Scientist: The target is regulator of G-protein signalling 3 isoform 1, possibly just one domain of it: SMRYRQITIPRGKDGFGFTICCDSPVRVQAVDSGGPAERAGLQQLDTVLQLNERPVEHWKCVELAHEIRSCPSEIILLVWRMVPQVKPGPD

The starting binder is a nanobody, numbered sequentially rather than by an antibody scheme: QVQLQESGGGLVQPGGSLRLSCAASGFTISDFATGWFRQAPGKEREFVAASSSNGGSTNYADSVKGRFTISTDNAKNTVYLQMNSLNSGDTAVYYCAAALSFSFRIDVEEYYNYWGQGTQVTVSS

Predicted complex (target, then binder):
Amino acid sequence: SMRYRQITIPRGKDGFGFTICCDSPVRVQAVDSGGPAERAGLQQLDTVLQLNERPVEHWKCVELAHEIRSCPSEIILLVWRMVPQVKPGPD
Amino acid sequence: QVQLQESGGGLVQPGGSLRLSCAASGFTISDFATGWFRQAPGKEREFVAASSSNGGSTNYADSVKGRFTISTDNAKNTVYLQMNSLNSGDTAVYYCAAALSFSFRIDVEEYYNYWGQGTQVTVSS
């Protein structure tokens, strides 16, 4: 299964609709039900690797937050996602 | 390192007022959504008030609306909760919290990753 996802999130009336935590790299803490991030496919625990095609995995979390807030219409995130295995493959 | 420290709690008579303060260190408060939660004895912690980053919107629990006001002094890097018309139902430990959020829905406890240690407010007749 795919481990990396590119997710384009439009800015809605109430923002992009997600919350990050200051892990290194930054990780998605929460995604608003019914919000722009959820509709775009962002998921809790996604690790943020790029913002608008710029590598951000070593950025401080507040710097990333400031840059996200400055984007007027949409953001493009490259995230790393651990895909849970429903059952292990054959040994 | 991000730290939050509450102060201003204490004993107050019904109908009285208190202002709680939450001093932030290790970050600039305007970059974060900030909120106040409270926990009364024997009850789960509940939402009180929150402000989006840069103060774009505020939310209040129905039980405090019109009586409590959340505000921020960016020069002092401090969040306040002005509590007026206090009653016995307001007795609780009050916690300040912060989150890096790009959402209006900042009334959910699980969104907050930074918490103070709490300050006791007691309203007694």

How does it sit?

Colleague: Every structure and outcome here is a model's prediction, not an experimental observation. The binder's CDR3 runs along a target strand, making backbone hydrogen bonds from L100 to I20, from F102 to F16, G17 and F18, and from F104 to D14. The side chains of L100 and F102 lie between that strand and the target helix bearing A65, I68 and R69. The binder's D31, F32 and S53 also meet that helix, while its S103, R105 and Y111 gather around the target's D32.

Scientist: What does the mutation S53->W do in CDR2?

Colleague: The model finds it more likely to bind, so it becomes the running best. Serine's hydrogen bond to the target's R69 gives way to a ring resting against that arginine, and the binder's S101 gains a backbone hydrogen bond to R69. Tryptophan's broad, electron-rich face plausibly suits the flat, positive group.

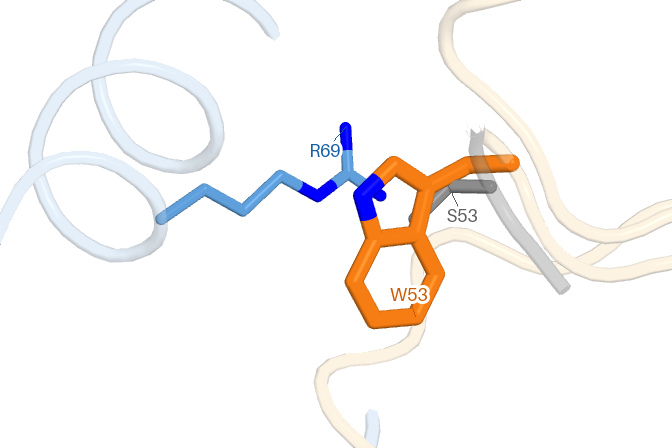
S53->W beside the target's R69, with the old side chain gray, the new one orange and target residues blue. Here and below, any dashes link polar atoms that lie close in one sampled model; the description keeps to bonds found in a majority of the models.

Scientist: And S103->T, in CDR3?

Colleague: That is more likely to bind, by the model, and is carried forward. Threonine keeps serine's contact with the target's G17 and hydrogen bond to D32. The target's T19 gains contact with the binder's Y111 but loses its hydrogen bond to S101. Threonine's branching may favor the extended backbone.

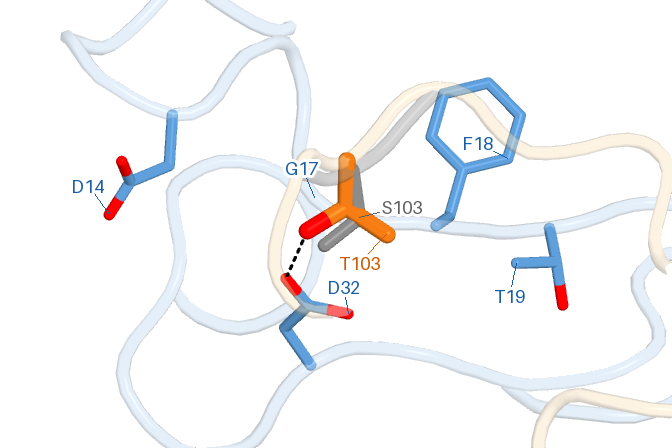
S103->T with the target's G17, T19 and D32.

Scientist: What about F102->Y with T103->P?

Colleague: Binding becomes far less likely in the model, which cannot place the binder reliably. Tyrosine brings a hydroxyl to the greasy pocket lined by the target's F16, F18, I20 and I68. Proline removes both a backbone NH and the hydroxyl that bonds to D32. Either could be responsible.

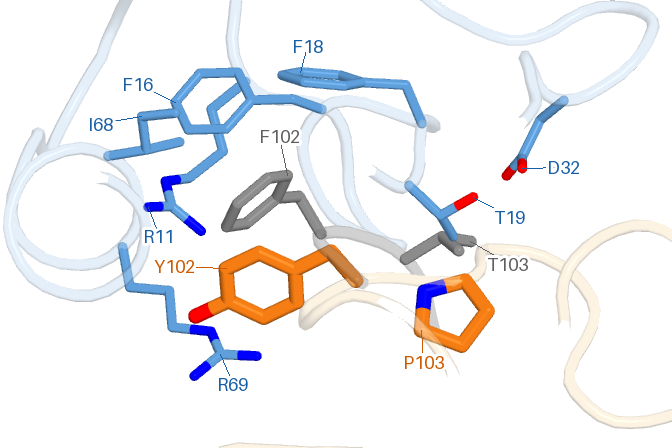
F102->Y and T103->P laid onto the earlier pose, near the target's F16, F18, D32 and I68.

Scientist: Suppose the step is S101->G with Y112->F.

Colleague: The prediction is that it is far less likely to bind. Serine lies against the target's T19 and bonds to R69 through its backbone, whereas glycine merely brushes I20, C21 and C22. The binder's Y112 only grazes Q29, and phenylalanine finds no lasting partner. Glycine may loosen the loop, though the mutations aren't separated.

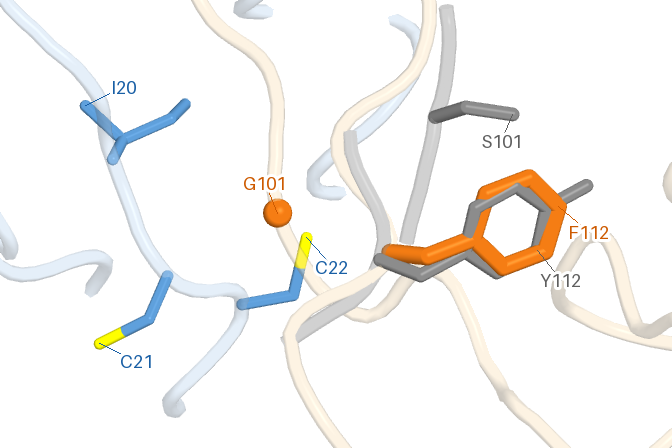
S101->G and Y112->F near the target's I20, C21 and C22, with the old binder laid onto the new pose.

Scientist: How about L100->S and E110->V?

Colleague: Far less likely to bind, by the model, and no dependable placement emerges. Small, polar serine probably cannot replace leucine against the target's I20, C61 and A65. The binder's E110 bonds to Q29 through its backbone, which valine could also do in principle, but valine's share is unknown.

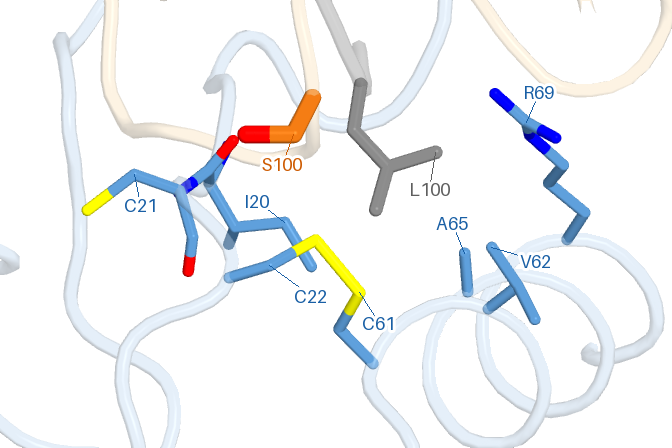
L100->S laid onto the earlier pose, by the target's I20, C61 and A65.

Scientist: And S101->L alone?

Colleague: The model rates it far less likely to bind. Leucine keeps both the contact with the target's T19 and the backbone hydrogen bond to R69, so the contacts don't explain the drop.

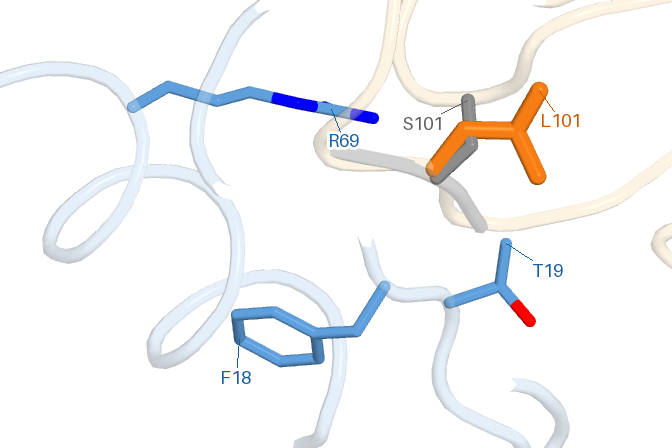
S101->L with the target's F18, T19 and R69.

Scientist: What happens with T103->S and F104->K?

Colleague: It is predicted to be about as likely to bind, so the running best stays, with W53 and T103. Serine keeps threonine's contacts with the target's G17 and D32. Lysine touches D14 but lacks phenylalanine's backbone hydrogen bond there. The binder's S101 trades its bond to R69 for one to T19, and Y111 leaves T19. Opposing effects could be cancelling.

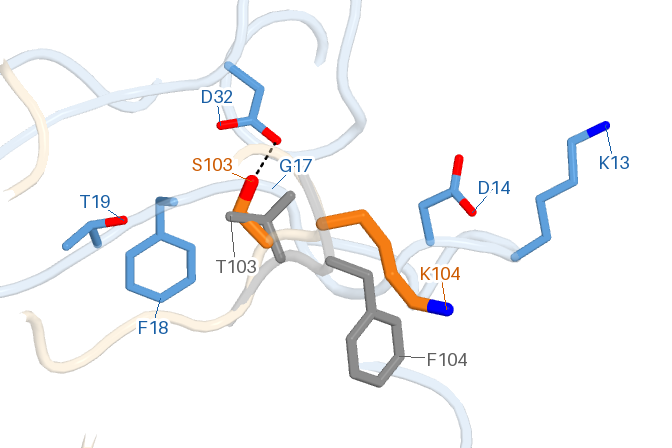
T103->S and F104->K with the target's D14, G17 and D32.

Scientist: What does L100->V do?

Colleague: It leaves the binder far less likely to bind, by the model. Valine touches the target's I20, C22 and C61, but loses A65 and the backbone hydrogen bond to I20. Being greasy seems insufficient: leucine's length may let it reach the helix while its backbone pairs with the strand.

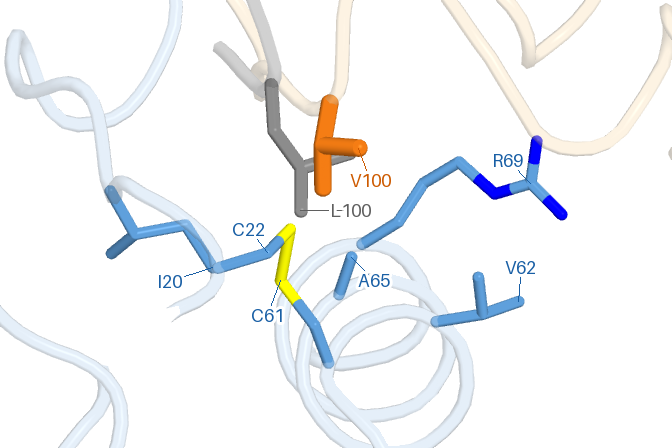
L100->V among the target's I20, C22, C61 and A65.

Scientist: And L100->R with Y114->G?

Colleague: Predicted binding is far less likely, and the binder sits differently. Arginine gives up leucine's contacts and pairs its backbone with the target's C22 instead of I20. Glycine loses the hydrogen bond Y114 makes to C22's backbone and finds no stable contact. A charge probably suits leucine's nonpolar site poorly, though both mutations may matter.

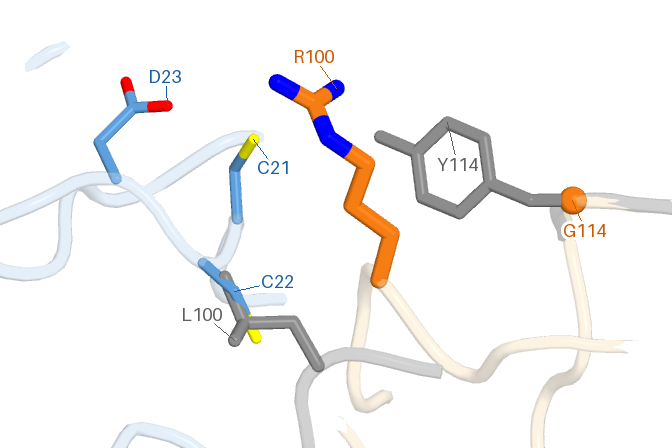
L100->R and Y114->G near the target's C21, C22 and D23, with the old binder laid onto the new pose.

Scientist: What about Y111->A?

Colleague: By the model, it is far less likely to bind, with no trustworthy pose. Tyrosine covers the target's T19, A30 and D32 and hydrogen-bonds to D32. Alanine's methyl can do little of that, and this version of the loop seems to depend on it.

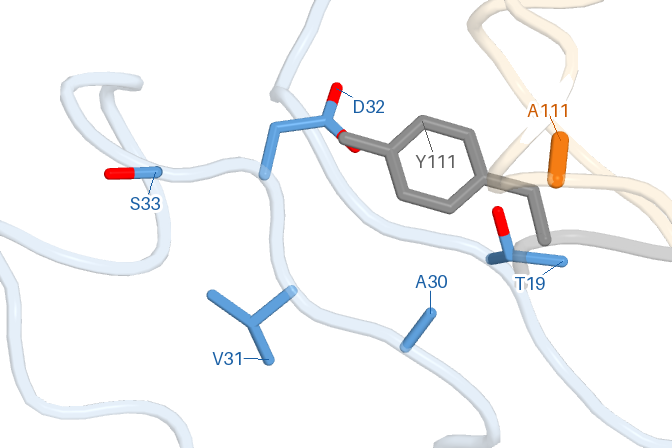
Y111->A by the target's T19, A30 and D32.

Scientist: How does S101->M with F102->Y fare?

Colleague: The model judges it far less likely to bind and settles on no placement. Methionine puts bulk where serine meets the target's T19, and tyrosine again adds a hydroxyl at the nonpolar pocket. Leucine at 101 is costly by itself, so tyrosine needn't be the cause.

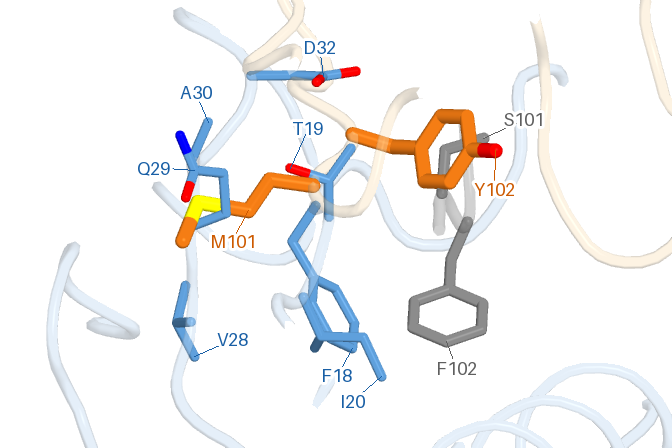
S101->M and F102->Y laid onto the earlier pose, near the target's F18, T19 and I20.

Scientist: And S101->R with Y111->K?

Colleague: This pair is far less likely to bind, by the model, and its position is uncertain. Arginine replaces a small serine near the target's positive R69, while lysine removes the ring covering T19, A30 and D32. Both positions have suffered from single mutations, so either could contribute.

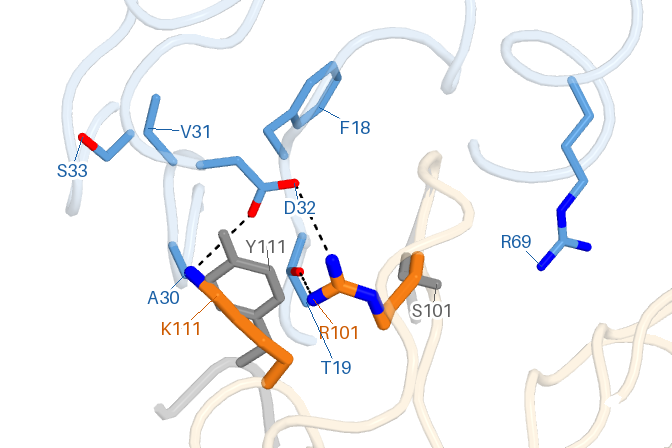
S101->R and Y111->K with the target's T19, A30, D32 and R69.

Scientist: What comes of F102->E with T103->N?

Colleague: Binding is predicted to be far less likely. Glutamate forms a salt bridge with the target's R69 and still touches I68, but loses the ring's other nonpolar contacts and keeps backbone pairing only with F18. Asparagine stays by G17 without bonding to D32. The binder's S101 switches its hydrogen bond from R69 to T19, and N113 gains one to I20's backbone. The new polar bonds apparently cannot offset the losses.

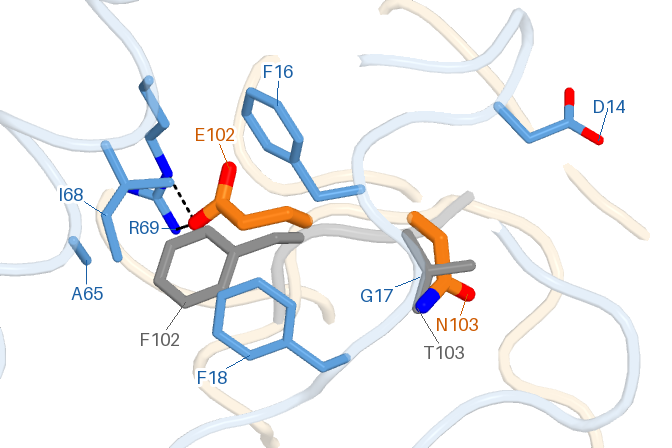
F102->E and T103->N with the target's F16, G17, F18, I68 and R69.

Scientist: What about F104->K with E110->R?

Colleague: The model makes this more likely to bind, and it becomes the running best. Here lysine keeps phenylalanine's contact and backbone hydrogen bond with the target's D14. Arginine retains the backbone bond to Q29 and adds a hydrogen bond to V31's backbone, while the binder's S101 loses touch with T19. More positive charge may suit the area around the target's D14 and D32, but neither mutation is isolated.

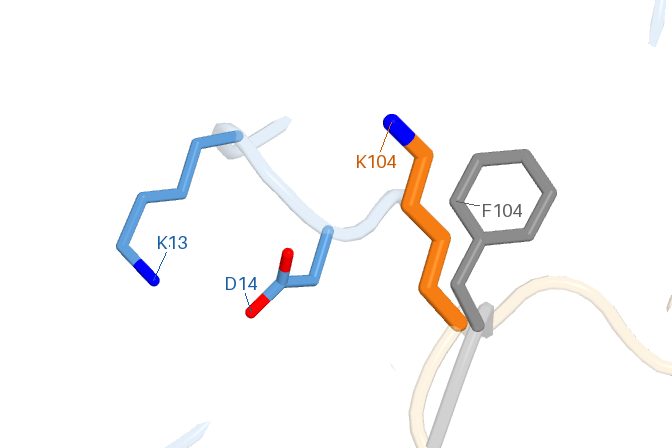
F104->K beside the target's K13 and D14.

Scientist: And Y111->L with N113->M?

Colleague: More likely to bind, by the model, so both join the running best. Leucine still covers the target's T19 and A30, though tyrosine's hydrogen bonds to T19 and D32 disappear. Methionine keeps C21 and exchanges Q29 for C22, a plausible match of nonpolar, sulfur-bearing side chains. The binder's R105 gains a salt bridge with D14, S101 returns to T19, and Y114 loses its bond to C22. The credit cannot be divided.

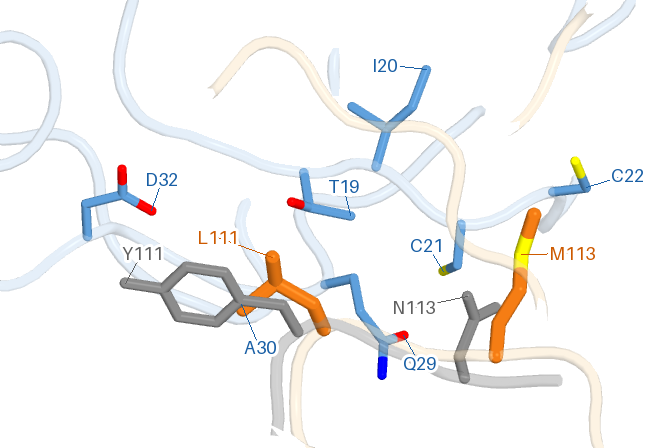
Y111->L and N113->M with the target's T19, C21, C22 and A30.

Scientist: What does L111->G do?

Colleague: The predicted likelihood of binding is about unchanged, and leucine stays. Glycine trades leucine's contacts with the target's T19 and A30 for a backbone hydrogen bond to T19. The binder's S101 loses T19, and R110 loses V31. Given alanine's earlier cost, the need for a side chain here seems to depend on the surrounding sequence.

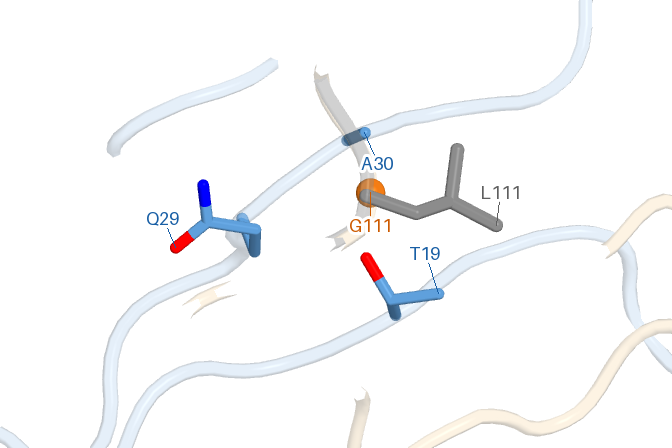
L111->G with the target's T19, Q29 and A30.

Scientist: Which design comes out best overall?

Colleague: The one carrying S53->W, S103->T, F104->K, E110->R, Y111->L and N113->M. By the model, it is far more likely to bind than the start, and its interface is confidently predicted. Its sequence is: QVQLQESGGGLVQPGGSLRLSCAASGFTISDFATGWFRQAPGKEREFVAASSWNGGSTNYADSVKGRFTISTDNAKNTVYLQMNSLNSGDTAVYYCAAALSFTKRIDVERLYMYWGQGTQVTVSS

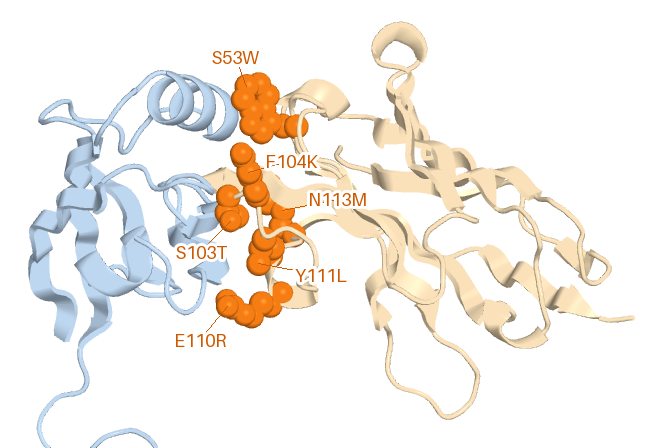
The final complex, target pale blue and binder pale orange, with side chains that differ from the start as orange spheres.

Scientist: So what does this target want from a binder?

Colleague: The predictions favor a CDR3 that pairs its backbone with the target from D14 to I20, with leucine at 100 and phenylalanine at 102 filling the nonpolar groove between strand and helix. Serine belongs between them, and threonine at 103 supplies a hydroxyl for the target's D32. Tryptophan at 53 suits the target's R69. Further along, they favor positive residues at 104 and 110 as a pair, and nonpolar ones at 111 and 113 as another, the methionine facing the target's cysteines.

They disfavor shortening L100 or enlarging S101, and every variant with a more polar residue at 100 or 102 fares poorly, though always alongside another mutation. Trimming 111 is costly in one background and tolerated in another, so it needs judging with its neighbors.